# Side-chain changes in a minibinder against an SCP2 domain

The starting design was a 69-residue, three-helix minibinder. It rested mainly its first and third helices against the target, an SCP2 sterol-binding domain-containing protein from a Nitrososphaeria archaeon. All structures and outcomes here are model predictions rather than experimental results.

Target sequence: MMISELLSILKKIVEDVNSDYVTKKILPSESLVIELRATDDGSVYYVEIGGNGLRILDKFEGQPESIIISNSENLVKLLKGELDPVKAFFFGKVKVEGSLDIAYILHERFKDYQRVRRL

Starting binder sequence: IKELHDALAKAVQETRDPHDLKRALEELQRRIREAAKRRLTRRERGMLRRHRKIVAQLMELNEEEIAAQ

Backbone model:
């Protein structure tokens, strides 16, 4: 069974967020699903966001709130908060179908968390 | 709200001239303000507010591109 680099990092981010009370507080209260499409290997991942944390879904048959399409490297950077979603969208590093709303919420809240911990 | 997002994605992905993009973003900003005057659910108001911030950030990035020319 192959495990992509993106999936490994996604699992780590999920574990870090779910184990950190402060980081979980920055999540939206409503559950939302986003779809991540990696163009370099064709992988598709579904992440449920909100409520009591993050969860990688094995299957999702509904309509995701947002579909984020990019190569695996950019998706990893986005998930780590190393790539601004608005800048990535503006400069064409990612394609977004649906709402930028969720990526914007997570990115802004993750930046605030990182700033607080440095101080 | 979905129509506003589709228009935003189209403007950013298809407009090549930063001056044309500026006008398109200003029009979207106006449409967001008009939509906010309607009776909206809490979810719709939150989504519209966040899209307003996204458009403002895109306008700032586009102004930087214009200034760099």

The binder's Val12, Leu21, Ile54, Leu58 and Leu61 covered a hydrophobic patch formed by the target's Val86, Phe89, Phe90, Leu100 and Tyr104. Beside it, binder Arg50 formed a salt bridge with target Asp101. Each round altered the best design so far, and its changes were carried forward only if they improved on that design.

## Round 1: alanine in place of Leu21, arginine in place of Lys53

Leu21, on the binder's second helix, lay against target Phe90, while Lys53, on the third, only grazed target Tyr104. Following these changes, the binder was predicted to bind about as strongly as before, so the starting design stayed.

Ala21 lost the contact, and Arg53 still only brushed the tyrosine. Binder Gln13 gained hydrogen bonds to the target's backbone, and Gln57 to target Tyr104, which may have offset the loss.

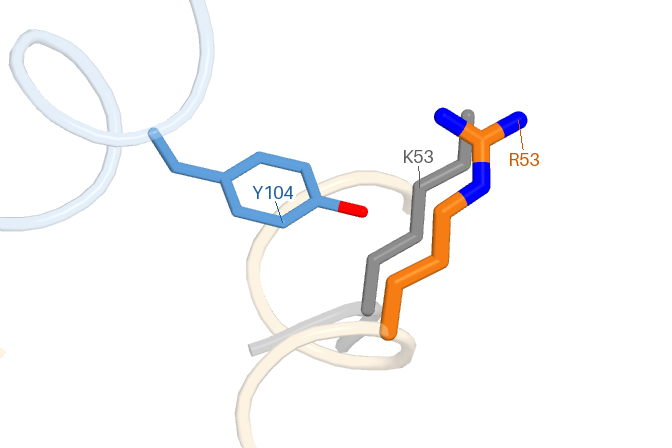
Arginine in place of Lys53 near target Tyr104, with the old side chain gray, the new one orange and the target blue. Each close-up shows one of several predicted models, with close polar atoms joined by dashes; only those that persist from model to model count as bonds in the text.

## Round 2: leucine in place of Ile54, glutamate in place of Gln57

On the binder's third helix, Ile54 touched the target's Val86, Leu100 and Tyr104, and Gln57 touched Val86. For this binder, the pair was predicted to help binding, and it became the best design so far.

Leu54 kept the same partners, and Glu57 added a hydrogen bond to target Tyr104. Binder Arg50 and Lys53 now also engaged target Glu108. Carboxylates accept hydrogen bonds well and leucine suits helices, so either change could have contributed.

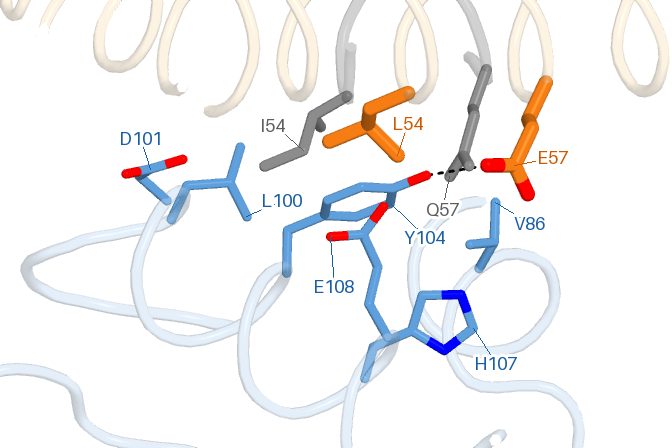
Leucine in place of Ile54 and glutamate in place of Gln57, with target Val86, Leu100 and Tyr104.

## Round 3: tyrosine in place of Arg50, aspartate in place of Glu57

Binder Arg50 paired with target Asp101 and lay along Tyr104, Ile105 and Glu108. Binder Glu57 touched target Val86 and hydrogen-bonded to Tyr104. With both replaced, the modelled complex seemed far more loosely bound, and the changes were dropped.

Tyr50 retained only target Tyr104, and the shorter Asp57 made no hydrogen bond and scarcely reached target Val86. Lost charge at one position and lost reach at the other probably added up.

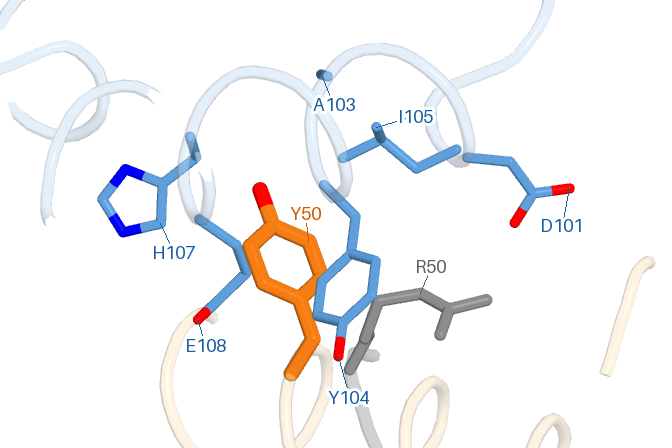
Tyrosine in place of Arg50, with target Asp101, Tyr104, Ile105 and Glu108.

## Round 4: phenylalanine in place of Leu8 and of Leu61

Leu8, on the binder's first helix, touched target Leu100, while Leu61, on the third, met target Val86, Lys87 and Phe90. Looking at the two phenylalanines, the predicted binding verdict was unfavorable, and neither was kept.

Both rings had the same partners as the leucines, so the contacts did not explain the decline.

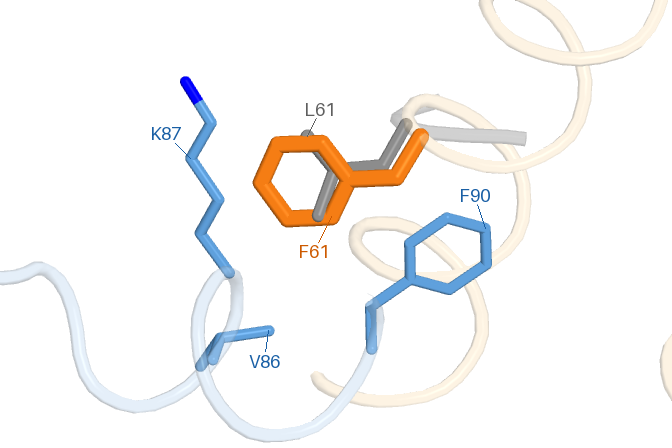
Phenylalanine in place of Leu61, with target Val86, Lys87 and Phe90.

## Round 5: leucine in place of Ala9, tyrosine in place of Arg50

Ala9, on the binder's first helix, just brushed target Phe89 and Leu100, and Arg50 held the salt bridge to target Asp101. Following these changes, the binder was expected to bind more weakly, so both were discarded.

Leu9 packed against target Phe89, Val96 and Leu100, and Tyr50 against target Tyr104 and His107. However, the salt bridges from binder positions 50 and 53 vanished, and the added packing apparently could not compensate.

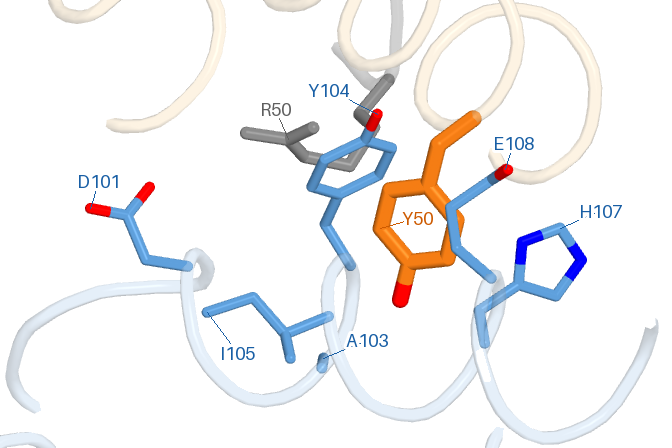
Tyrosine in place of Arg50, with target Asp101, Tyr104, His107 and Glu108.

## Round 6: glycine in place of Glu57

Binder Glu57 spanned target Val86 and Tyr104. For this binder, glycine was predicted to hinder binding and was not adopted.

The hydrogen bond disappeared, target Val86 was hardly touched, and binder Leu54 lost target Leu100. This single change suggested that the side chain mattered, although glycine may also have loosened the helix.

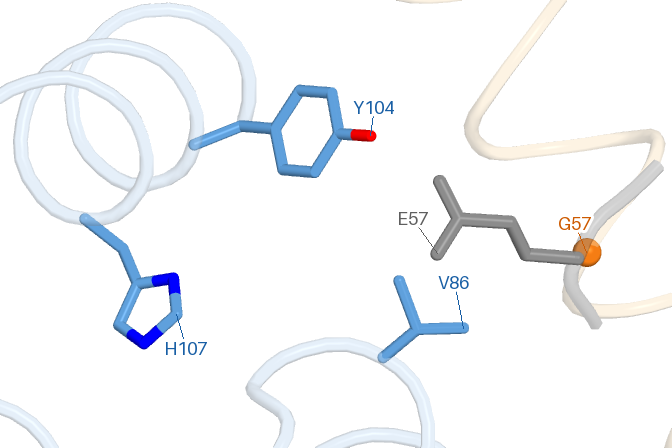
Glycine in place of Glu57, with target Val86, Tyr104 and His107.

## Round 7: tyrosine in place of Leu58

Leu58, on the binder's third helix, sat against target Phe89 and Phe90. With tyrosine there, the complex was predicted to be far more loosely bound, and leucine stayed.

No reliable binding arrangement emerged, so new contacts could not be read. A large ring with a polar tip plausibly did not fit this hydrophobic spot.

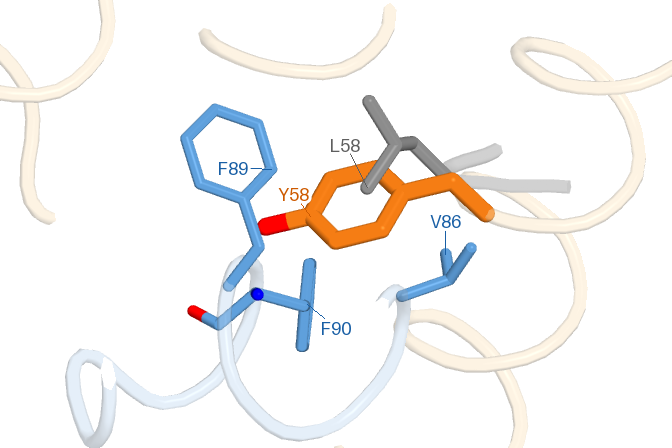
Tyrosine in place of Leu58, laid onto the earlier design's pose, with target Val86, Phe89 and Phe90.

## Round 8: phenylalanine in place of His5

His5, early in the binder's first helix, touched target Asp101. Looking at phenylalanine here, the computed binding verdict was favorable, making this the best design so far.

Phe5 kept that contact and also reached target Leu100. The more hydrophobic ring probably covered the leucine better, extending the nonpolar interface.

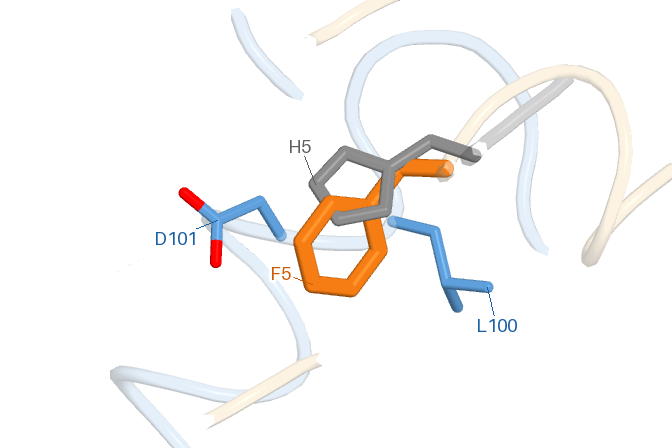
Phenylalanine in place of His5, with target Leu100 and Asp101.

## Round 9: lysine in place of Leu8, phenylalanine in place of Glu57

Binder Leu8 rested on target Leu100, and Glu57 met target Val86 and Tyr104. Following these changes, the binder was predicted to bind much more weakly, and neither was retained.

Lys8 found no lasting partner, and binder Phe5 lost its contacts too. Phe57 touched target Val86, Lys87 and His107 but could not hydrogen-bond. A charge beside the hydrophobic patch and the missing bond were both plausible causes.

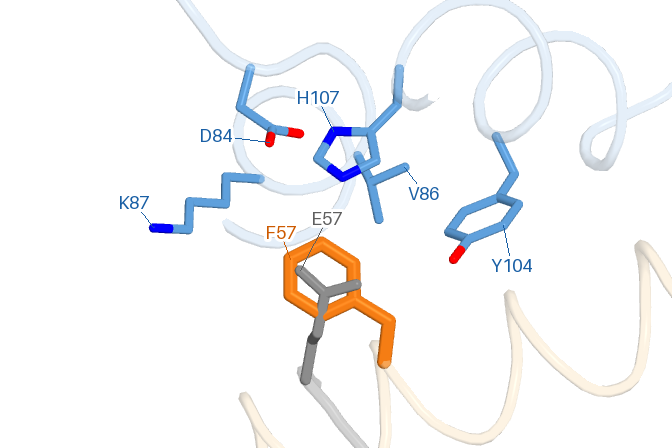
Phenylalanine in place of Glu57, with target Val86, Lys87, Tyr104 and His107.

## Round 10: proline in place of Val12, glycine in place of Arg50

Val12, within the binder's first helix, touched target Phe89, while Arg50 stretched from target Asp101 to Glu108. For this binder, the pair was predicted to hinder binding severely and was set aside.

Pro12 still met target Phe89, but neighboring binder Gln13 lost its contacts, perhaps because proline distorted the helix. Gly50 made no salt bridge and only skimmed the target.

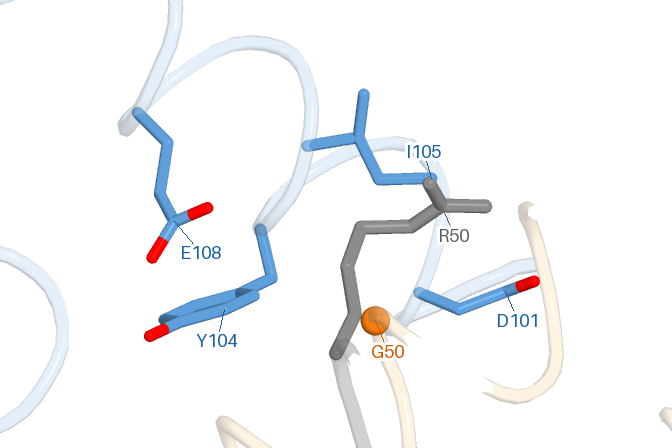
Glycine in place of Arg50, with target Asp101, Tyr104, Ile105 and Glu108.

## Round 11: isoleucine in place of Thr15

Thr15, in a binder loop, had no persistent target contact. With isoleucine there, the modelled complex seemed about as tightly bound, so threonine remained.

Ile15 likewise stayed clear of the target. Binder Leu21 lost target Phe90 at little apparent cost, echoing round 1.

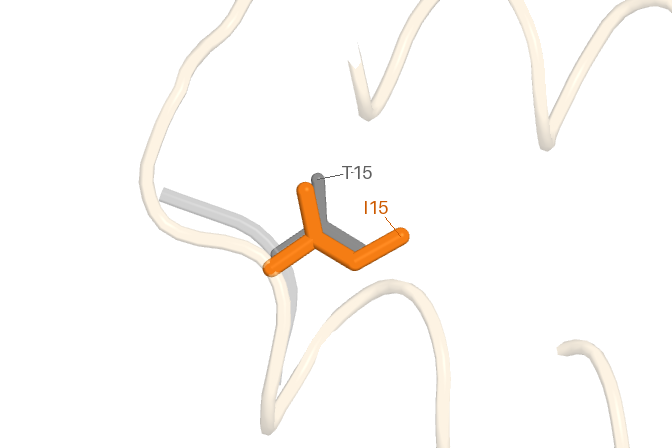
Isoleucine in place of Thr15, with no target residue close enough to draw.

## Round 12: glutamine in place of Arg50

Binder Arg50 bridged to target Asp101 and packed along Tyr104, Ile105 and Glu108. Looking at glutamine here, the predicted binding verdict was unfavorable, and arginine was retained.

Gln50 touched only target Tyr104. Binder Arg49 lost its salt bridge to target Glu108, which now lay near the like-charged binder Glu57. This isolated change suggested that the acidic surface called for arginine's charge and length.

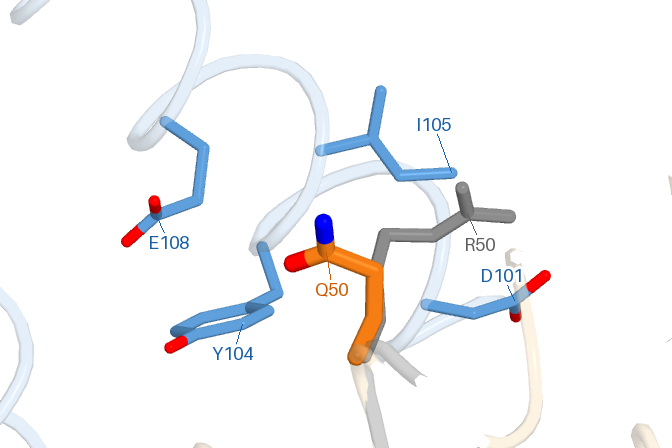
Glutamine in place of Arg50, with target Asp101, Tyr104, Ile105 and Glu108.

## Round 13: glycine in place of Ile32, tyrosine in place of Leu61

Ile32, on the binder's second helix, had no regular target partner, whereas Leu61 met target Val86, Lys87 and Phe90. Following these changes, the binder was predicted to bind more strongly, and both entered the best design so far.

Gly32 remained out of contact. Tyr61 preserved the packing and added a hydrogen bond to Asp84 in a target loop. That bond was a plausible source of the gain, though neither change was tested alone.

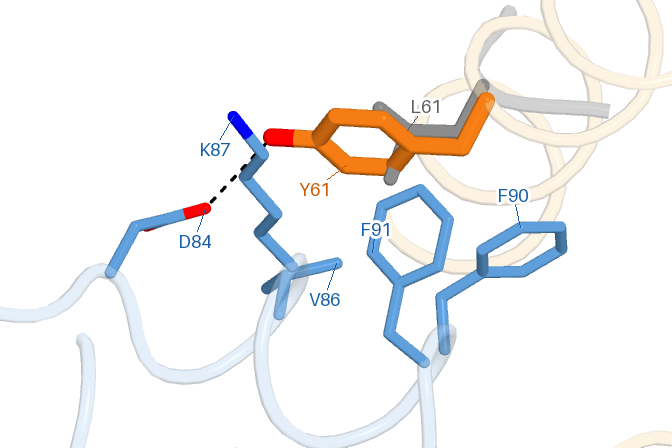
Tyrosine in place of Leu61, with target Asp84, Val86, Lys87 and Phe90.

## Round 14: arginine in place of Gln13, valine in place of Asn62

Binder Gln13 touched target Phe89 and hydrogen-bonded to the backbone of Val96, in a target strand. Binder Asn62 touched target Phe90. For this binder, the changes were expected to hinder binding greatly, and they were not kept.

Arg13 made no stable contact, while Val62 still met target Phe90. The lost backbone bond may have mattered, as may valine's poor fit in helices.

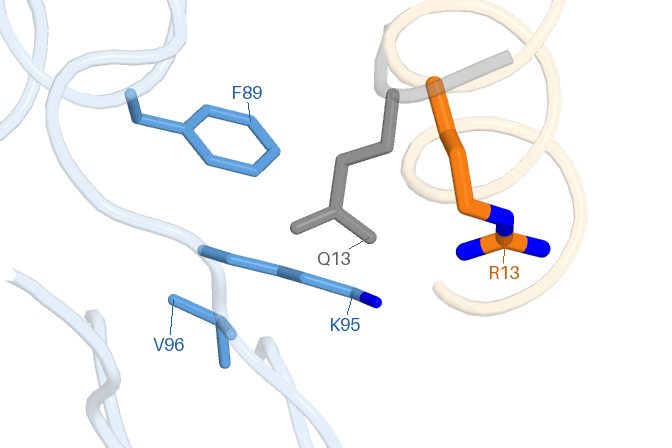
Arginine in place of Gln13, with target Phe89, Lys95 and Val96.

## Round 15: methionine in place of Leu54, threonine in place of Leu58

Together these binder leucines covered target Val86, Phe89, Phe90, Leu100 and Tyr104. With both replaced, the predicted complex seemed far more loosely bound, so the leucines stayed.

The binder could not be placed on the target with confidence. Small, polar threonine may have underfilled the center of the interface, but methionine's share was unknown.

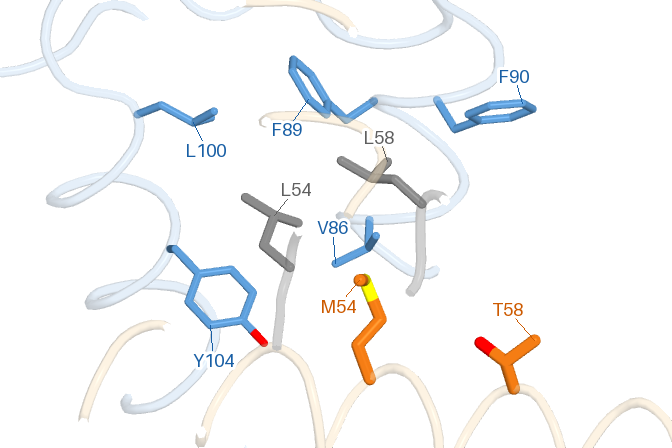
Methionine in place of Leu54 and threonine in place of Leu58, laid onto the earlier design's pose, with target Val86, Phe89, Phe90, Leu100 and Tyr104.

## Round 16: serine in place of Phe5, isoleucine in place of Ala9

Binder Phe5 covered target Leu100 and Asp101, and Ala9 now also touched that leucine. Looking at this pair, the computed binding verdict was strongly unfavorable, and it was dropped.

Ser5 hydrogen-bonded to the backbone of target Leu100, and Ile9 packed against the same residue. Binder Arg49 and Arg50 lost target Glu108. The new bond probably could not replace the ring's packing, though isoleucine may have contributed.

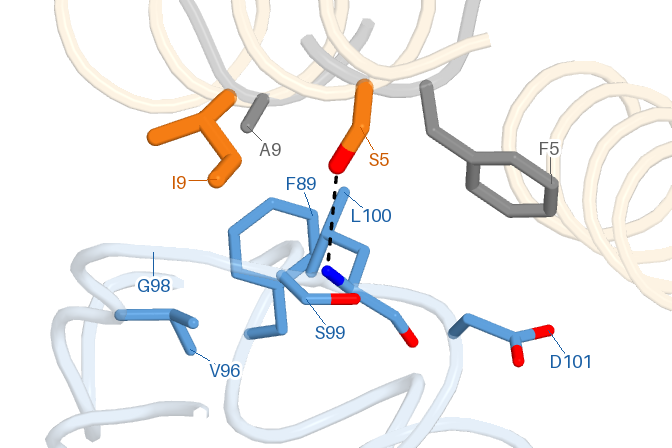
Serine in place of Phe5 and isoleucine in place of Ala9, with target Phe89, Leu100 and Asp101.

## Round 17: leucine in place of Glu57, phenylalanine in place of Tyr61

Besides packing, binder Glu57 hydrogen-bonded to target Tyr104, and binder Tyr61 to target Asp84. Following these changes, the binder was predicted to bind much more weakly, and both were discarded.

The new residues kept the packing but lost both hydrogen bonds, and binder Gln13 lost its backbone bond. Hydrophobic contact alone appeared insufficient along this edge.

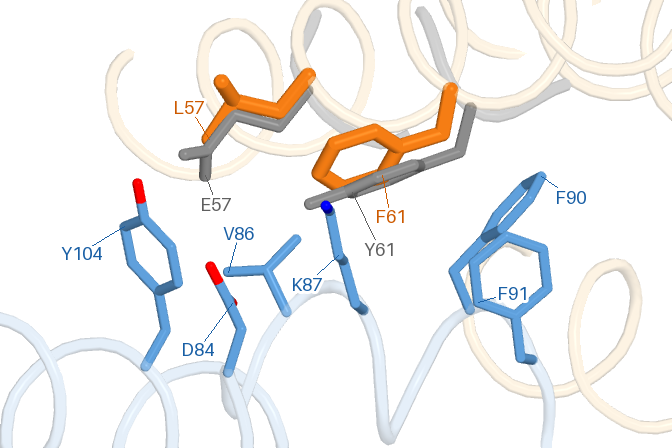
Leucine in place of Glu57 and phenylalanine in place of Tyr61, with target Asp84, Val86, Phe90 and Tyr104.

## The resulting design

The overall best came from round 13 and carried Phe5, Gly32, Leu54, Glu57 and Tyr61. It was predicted to bind far better than the starting design, with a confidently modelled interface.

Final binder sequence: IKELFDALAKAVQETRDPHDLKRALEELQRRGREAAKRRLTRRERGMLRRHRKLVAELMEYNEEEIAAQ

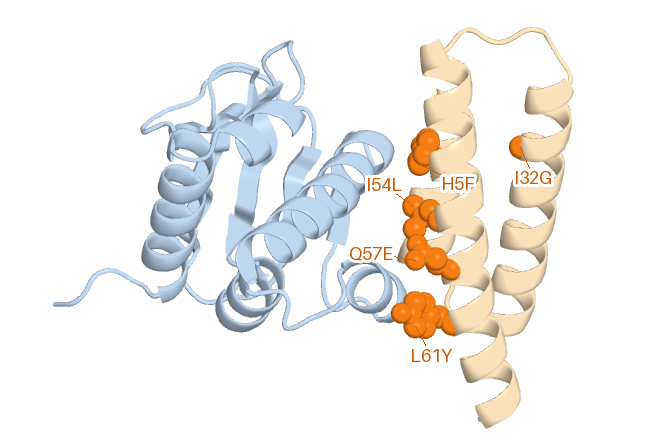
The whole final complex, with the target pale blue, the binder pale orange and the side chains that differ from the start as orange spheres.

## What this target wants from a binder

The predictions favored a hydrophobic center, with binder Leu54 and Leu58 over target Val86, Phe89, Phe90, Leu100 and Tyr104, and binder Phe5 and Leu8 against target Leu100.

Around it, they favored polar side chains long enough to reach specific partners: binder Arg50 to target Asp101, Glu57 to target Tyr104, Tyr61 to target Asp84, and Gln13 to the backbone of target Val96. Binder Arg49 and Lys53 complemented target Glu108.

The predictions argued most directly against tyrosine at binder position 58, glutamine at 50 and glycine at 57. Paired changes also cautioned against charge at 8, proline at 12 and purely nonpolar replacements at 57 and 61. Binder positions 15 and 21 appeared more tolerant.